# Side-chain swaps in a nanobody against glutaredoxin

The target is glutaredoxin: MSFLRTASKTDIKSNDVVLFMKGTPDAPMCGFSRATVQIMQVQGVDFDTKVNAYNVLEDPELRESIKEYSEWPTIPQVYIKGEFIGGCDILLNMHQSGDLEDLLVKNEIIPPEAEEEK

The starting nanobody, numbered sequentially along its chain: QVQLQESGGGLVQAGGSLRLSCAASGNTSSIKYMGWYRQAPGKEREFVAGIIGGLLLYADSVKGRFTISRDNAKNTVYLQMNSLKPEDTAVYYCAAEPYYRDDPYWGQGTQVTVSS

In silico complex, binder last:
């Protein structure tokens, strides 16, 4: 049985993107969290409407229990449509391969390919 | 254990340039993120620039003026600072974040002073 509180499990399962990070999307407090936010922003994810972000520095019990829940030892951690995707390095690899864009479009988190301006 | 050594700070006139270096030593093979932060007197430490893989990160206040780069073979990150302004005056800190550790390693900092 996971030590992760029920409210957090519910949020993971019921929201488009859930991000557990150090700091906030407006003020990330480590390089991995900052990179994760920027990757999602470059992909066109609307943080106001699509992302529920949790600052684990304000919640030490959450910080440790989310690592146990995901079996992933570091922060940040990204969930999309209830599925654990990974941390910063996995998202970066997916961003570089195009797999992240495909996943976000498939889950209707971003629209299909934006029109180029030039 | 990772040790970080900054260099390249100094006094420069407004409009001038400086290049900061940060060499990492110790268990460096696991370092994925390296970055630069700065702290002016009476202010909180703020992000300046970072690099992870091929991804470059910049604070809005330095975009177009500062360039971060990394030599993975030397485990060294560089910050090229152009068009310097007095408001860039600060102690500049290097940070490194390995994948196995939850908290960053920090250097001791290097002073950059930009005079009018």
């Amino acid at each position: 049985m996971s030590f992760l509180r029920t409210a957090s499990k519910t949020d993971i399962k019921s929201n488009d993107v859930v991000l557990f990070m150090k700091g906030t999307p407006d003020a990330p407090m480590c390089g991995f969290s900052r990179a994760t936010v920027q990757i999602m922003q470059v992909q066109g994810v609307d943080f106001d409407t699509k992302v529920n972000a949790y600052n684990v520095l304000e919640d030490p019990e959450l910080r440790e229990s989310i690592k146990e829940y995901s079996e992933w030892p570091t922060i940040p951690q990204v969930y999309i449509k209830g599925e654990f995707i990974g941390g910063c390095d996995i998202l970066l690899n997916m961003h570089q391969s195009g797999d992240l864009e495909d996943l976000l479009v498939k889950n209707e988190i971003i629209p299909p390919e934006a029109e180029e301006e030039k | 254990q990772v040790q970080l050594q900054e260099s390249g700070g100094g006094l420069v006139q407004a409009g001038g340039s400086l290049r900061l270096s940060c060499a990492a030593s110790g268990n460096t093979s696991s370092i994925k993120y390296m970055g630069w932060y700065r702290q002016a007197p009476g202010k909180e430490r703020e992000f300046v620039a970072g690099i992870i893989g091929g991804l470059l990160l910049y604070a809005d206040s330095v975009k177009g003026r500062f360039t971060i780069s990394r030599d993975n073979a030397k485990n060294t990150v560089y910050l090229q600072m152009n068009s310097l302004k007095p408001e860039d005056t600060a102690v500049y800190y290097c940070a490194a974040e390995p994948y196995y550790r939850d908290d960053p390693y920090w250097g001791q900092g290097t002073q950059v002073t930009v005079s009018s």

All structures and binding changes here are computer predictions, not measurements.

Round 1. The binder takes tryptophan in place of Tyr33 (CDR1), asparagine in place of Leu57 (CDR2) and arginine in place of Tyr99 (CDR3), which together are predicted to help binding. Trp33 covers target Gly31 and Phe32 as tyrosine did. Asn57 gives up target Ala35 but hydrogen-bonds to Gln38, and Arg99 turns a marginal contact into a salt bridge with target Asp89. The credit is shared, and all three carry forward.

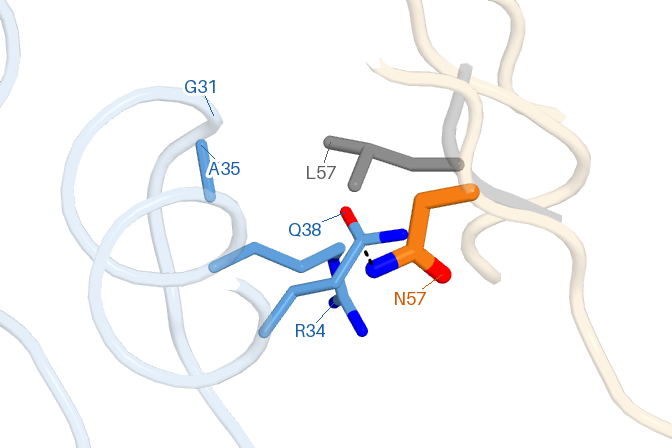
Asparagine in place of Leu57 near target Arg34, Ala35 and Gln38, with the old side chain gray, the new one orange and target residues blue. The close-ups each come from a single predicted structure, whose polar contacts are dashed; a bond that most other predictions lack is treated as absent in the text.

Round 2. With alanine in place of Gly53 (CDR2), threonine in place of Asn57 and tryptophan in place of Asp102 (CDR3), estimated affinity is far below that of the best design so far. Positions 53 and 57 keep their contacts. Trp102, however, cannot form aspartate's salt bridges to target Lys22, Arg63 and Lys67, making it the main suspect among the three.

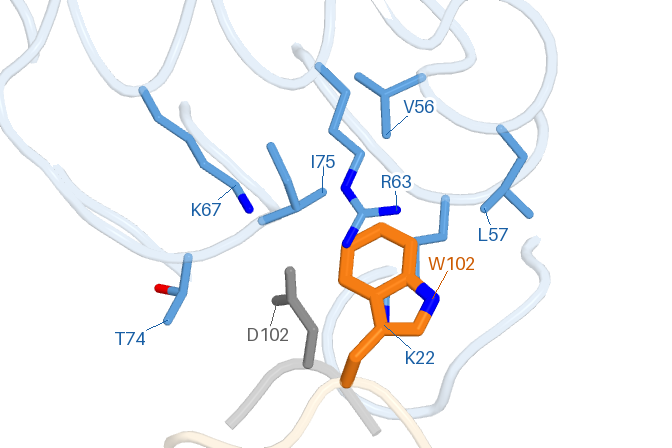
Tryptophan in place of Asp102, with target Lys22, Arg63 and Lys67.

Round 3. With valine in place of Pro98 in CDR3, the predicted strength of binding grows. Both residues only graze target Phe32, but binder Asp102 gains a hydrogen bond to the backbone of target Ile75. Removing proline's rigid ring may let the loop settle better. Val98 stays.

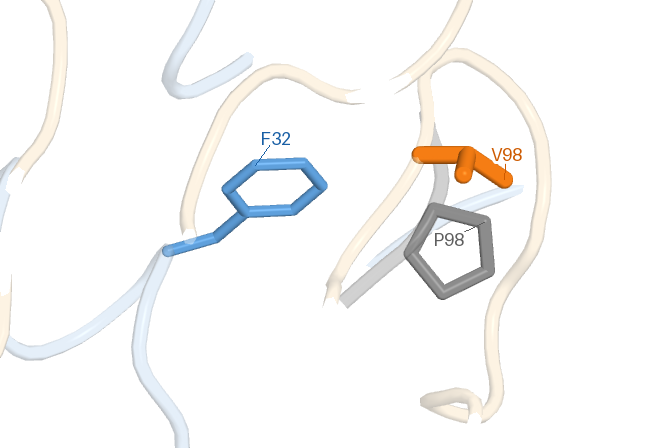
Valine in place of Pro98, with target Phe32.

Round 4. Isoleucine in place of Asp102 is predicted to weaken binding sharply. The backbone hydrogen bond to target Lys22 survives, but the salt bridges and the contacts with target Thr74 and Ile75 disappear. This swap comes alone, so it supports the suspicion from round 2: a hydrocarbon side chain seems a poor partner for this positively charged cluster.

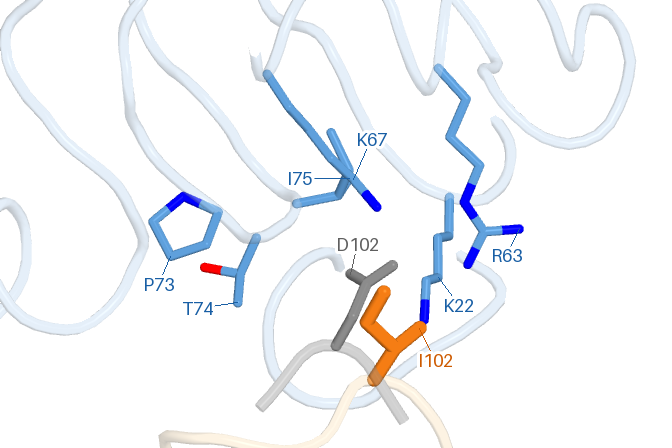
Isoleucine in place of Asp102, with target Lys22, Arg63, Lys67, Thr74 and Ile75.

Round 5. For this binder, tyrosine in place of Arg101 in CDR3 is binding-neutral in the model. Either side chain just brushes target Thr74, and a new backbone hydrogen bond from binder Asp102 to target Arg63 brings no evident benefit. Arg101 remains.

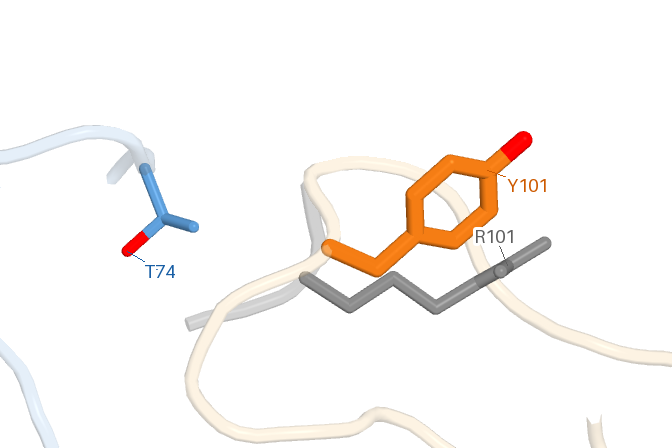
Tyrosine in place of Arg101, with target Thr74.

Round 6. With arginine in place of Ile52 in CDR2, affinity is estimated to be much lower than that of the best design so far. Isoleucine sits against target Phe32 and Leu92. Arginine keeps Leu92 and reaches Cys88 and Asp89, but leaves Phe32 and forms no salt bridge. It probably brings an unpaired charge into a greasy spot.

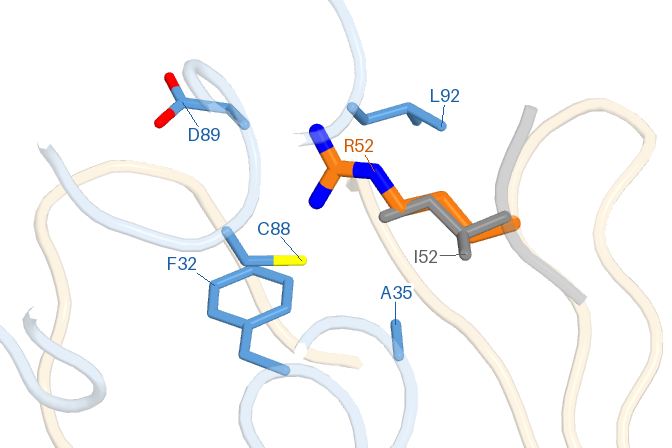
Arginine in place of Ile52, with target Phe32, Cys88, Asp89 and Leu92.

Round 7. With isoleucine in place of Lys32 (CDR1), glutamate in place of Asn57 and methionine in place of Arg99, predicted binding strength shrinks. Ile32 still meets target Phe32, though binder Ile52 loses it. Glu57 trades the hydrogen bond to target Gln38 for a salt bridge with Arg34, while Met99 forfeits the one with target Asp89. That forfeit is a plausible cost, but these swaps cannot be separated.

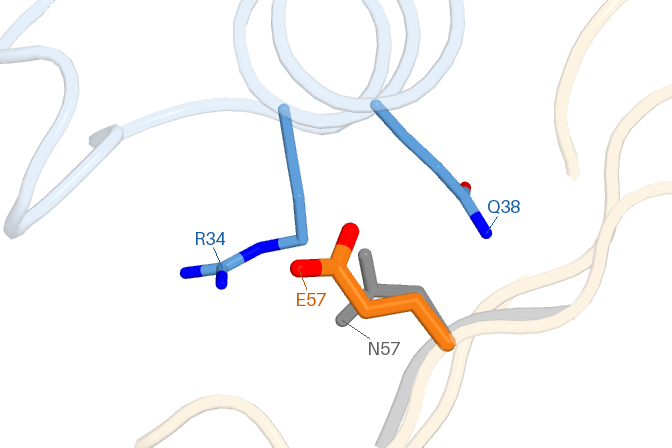
Glutamate in place of Asn57, with target Arg34 and Gln38.

Round 8. Serine in place of Asn57 is predicted to leave binding essentially unchanged. The shorter side chain hardly reaches target Arg34 and Gln38 and loses the hydrogen bond, which suggests that bond is worth little. Polar groups can often bond to water about as well as to a partner. Asn57 is retained.

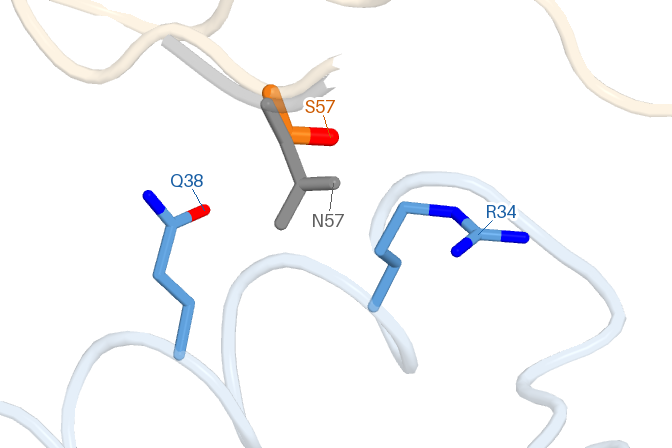
Serine in place of Asn57, with target Arg34 and Gln38.

Round 9. Aspartate in place of Arg101 is expected to make no real difference to binding. Contact with target Thr74 stays marginal. With positive, aromatic and negative residues faring alike, this side chain appears to contribute little, and the swap is not kept.

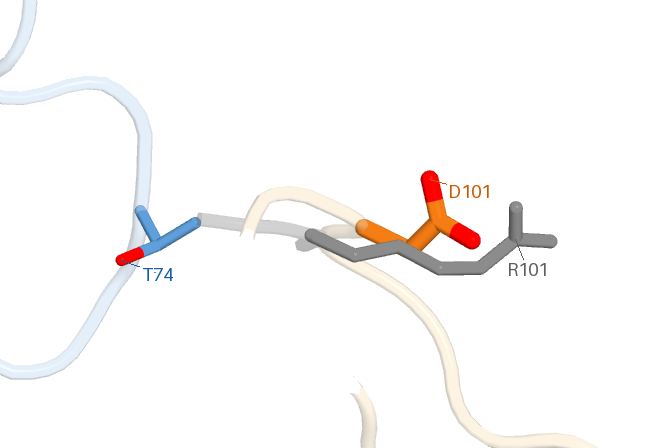
Aspartate in place of Arg101, with target Thr74.

Round 10. Histidine in place of Trp33 puts estimated affinity far below that of the best design so far. It still touches target Gly31 and Phe32, and binder Tyr37 gains a hydrogen bond to the Gly31 backbone, but binder Glu97 loses its packing against target Cys30. Those changes hardly explain so large a drop. Perhaps the smaller, more polar ring covers this patch less well.

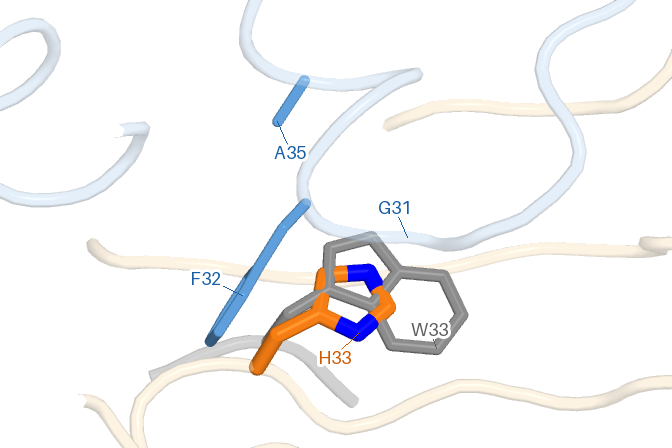
Histidine in place of Trp33, with target Gly31, Phe32 and Ala35.

Round 11. With threonine in place of Tyr100 in CDR3, the predicted strength of binding persists. Tyrosine rests on target Trp72, whereas threonine only skims Pro73 and Thr74. Binder Arg99 takes over the Trp72 contact and adds a backbone hydrogen bond to target Thr74, which may compensate. Tyr100 stays.

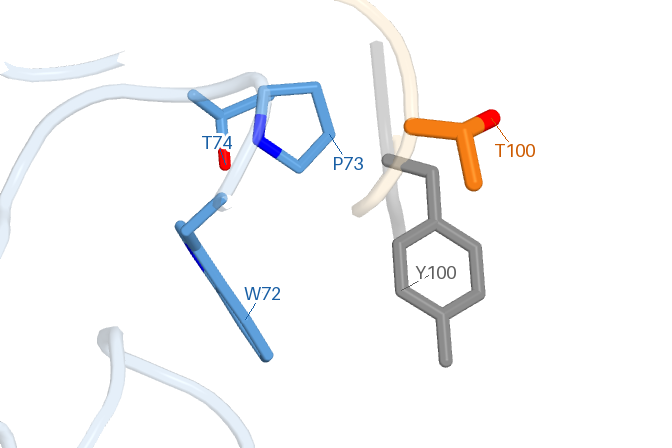
Threonine in place of Tyr100, with target Trp72, Pro73 and Thr74.

Round 12. Threonine in place of Leu56 in CDR2 is predicted to leave binding about where it was. This position holds target Gln38 through a backbone hydrogen bond, which threonine makes just as leucine does. The swap is not adopted.

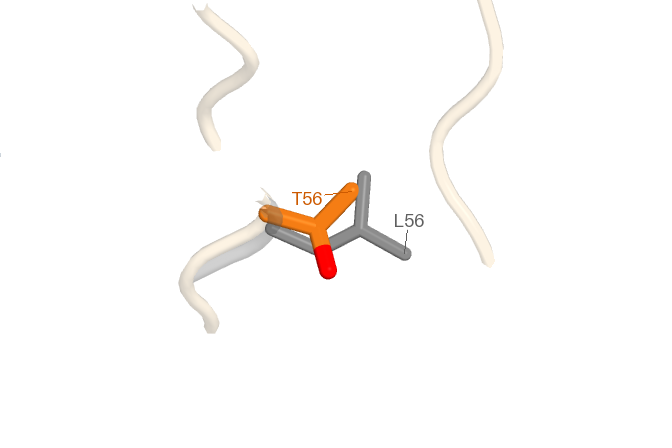
Threonine in place of Leu56, with no target residue near enough to draw.

Round 13. Alanine in place of Leu56, arginine in place of Glu97 (CDR3) and tyrosine in place of Arg101 are together predicted to hinder binding severely. The model finds no reliable placement, so the new contacts are unknown. Since position 56 works through its backbone and Tyr101 was tolerated alone, suspicion falls on Arg97. The original glutamate lies against target Cys30, Gly31 and Phe32 and hydrogen-bonds to the backbone of the last two, an acceptor role that arginine's side chain cannot fill.

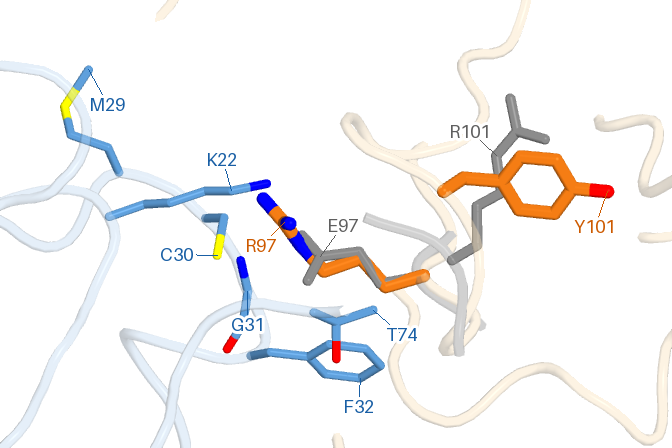
Arginine in place of Glu97 and tyrosine in place of Arg101, laid onto the earlier design's pose beside target Cys30, Gly31, Phe32 and Thr74.

Round 14. With valine in place of Ile52 and lysine in place of both Arg101 and Asp102, estimated affinity is far lower than that of the best design so far. Again the binder cannot be placed with confidence. Lys102 would face target Lys22, Arg63 and Lys67, so repulsion is a likely cause, though trimming position 52 could also contribute.

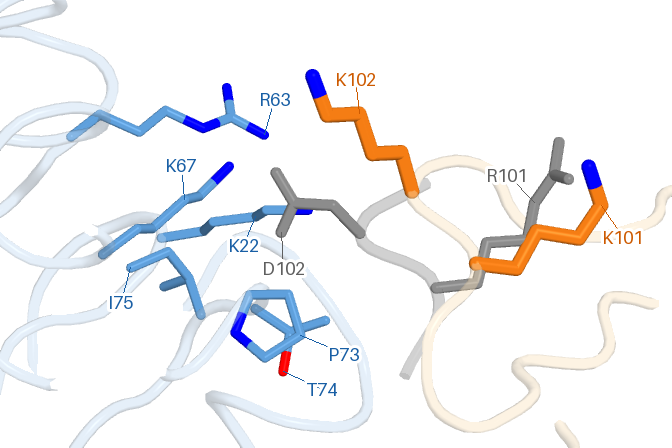
Lysine in place of Asp102 and Arg101, with target Lys22, Arg63, Lys67 and Thr74.

Round 15. With tryptophan in place of Ile52, predicted binding strength falls. The big ring keeps target Phe32 and Leu92 and adds Ala35, Cys88 and Asp89, so touching more residues does not ensure a better fit. Taken with round 6, this suggests the site prefers a compact hydrophobic residue.

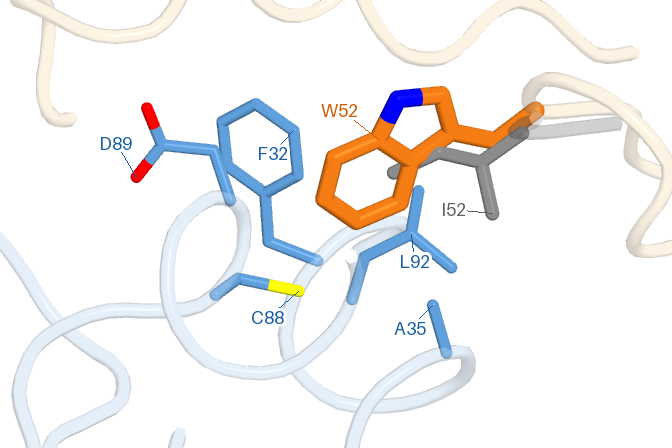
Tryptophan in place of Ile52, with target Phe32, Ala35, Cys88, Asp89 and Leu92.

Round 16. Arginine in place of Leu56 is predicted to have little effect on binding. The backbone bond to target Gln38 remains and the side chain finds no partner, as in round 12. Leu56 is retained.

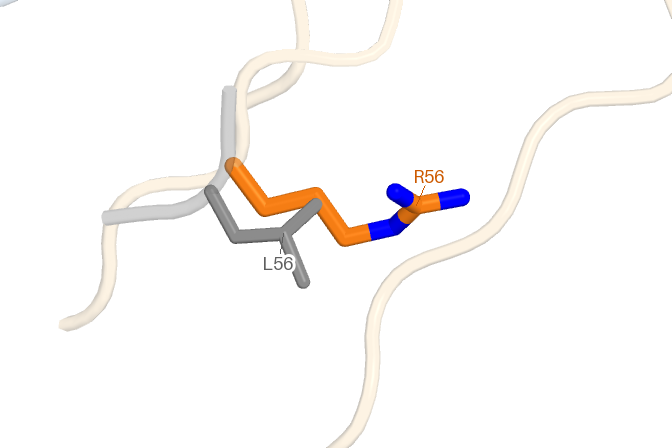
Arginine in place of Leu56, with no target residue close enough to show.

Round 17. For this binder, leucine in place of Lys32 helps predicted binding. Leucine keeps the contact with target Phe32 and adds one with Asp89. Lysine had no salt bridge here, so a nonpolar neighbor for the aromatic ring may simply be easier to bury. Leu32 carries forward.

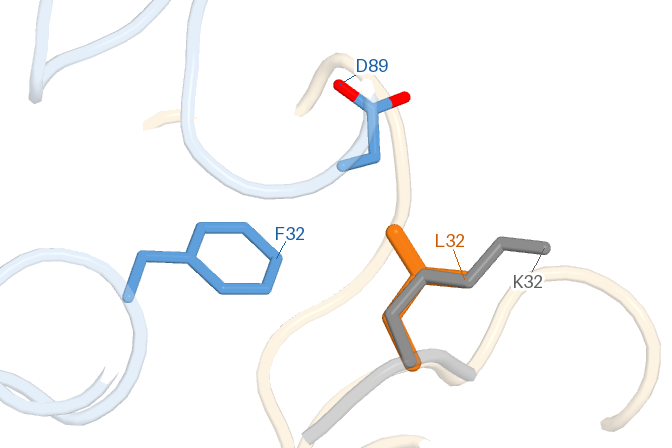
Leucine in place of Lys32, with target Phe32 and Asp89.

Round 18. With threonine in place of Asp102, affinity is estimated to be lower than that of the best design so far. Only the backbone bond to target Lys22 remains at this position, and binder Asp103 also loses its salt bridge with target Arg63. Aspartate had been sitting near the like-charged target Glu64, but removing that clash apparently does not repay the lost salt bridges. Asp102 stays.

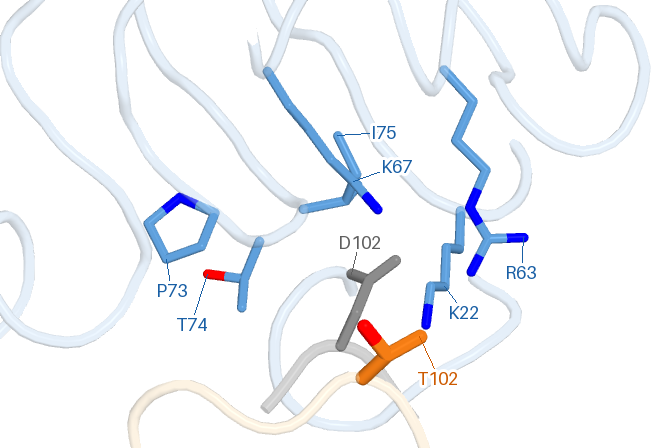
Threonine in place of Asp102, with target Lys22, Arg63, Lys67, Thr74 and Ile75.

The best design overall comes from round 17. It carries Leu32, Trp33, Asn57, Val98 and Arg99, and is predicted to bind far better than the start, with a confidently modelled interface.

Its sequence: QVQLQESGGGLVQAGGSLRLSCAASGNTSSILWMGWYRQAPGKEREFVAGIIGGLLNYADSVKGRFTISRDNAKNTVYLQMNSLKPEDTAVYYCAAEVRYRDDPYWGQGTQVTVSS

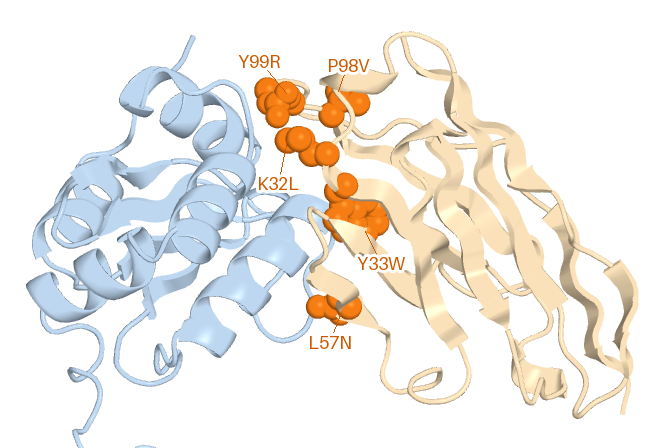
The final complex, with the target pale blue, the binder pale orange and side chains that differ from the start as orange spheres.

For this target, the predictions favor nonpolar cover around its Phe32: leucine at binder position 32, a large aromatic at 33 and a compact hydrophobe such as isoleucine at 52. They also favor aspartate at 102, facing target Lys22, Arg63 and Lys67, and valine over proline at 98. Glu97 against the target's Gly31 and Phe32 backbone and Arg99 against its Asp89 look worth keeping, although neither was changed alone. Binder positions 56, 57, 100 and 101 tolerate the single swaps tried. The things to avoid are losing the negative charge at 102, putting arginine or tryptophan at 52, shrinking 33 to histidine and, less certainly, reversing the charge at 97.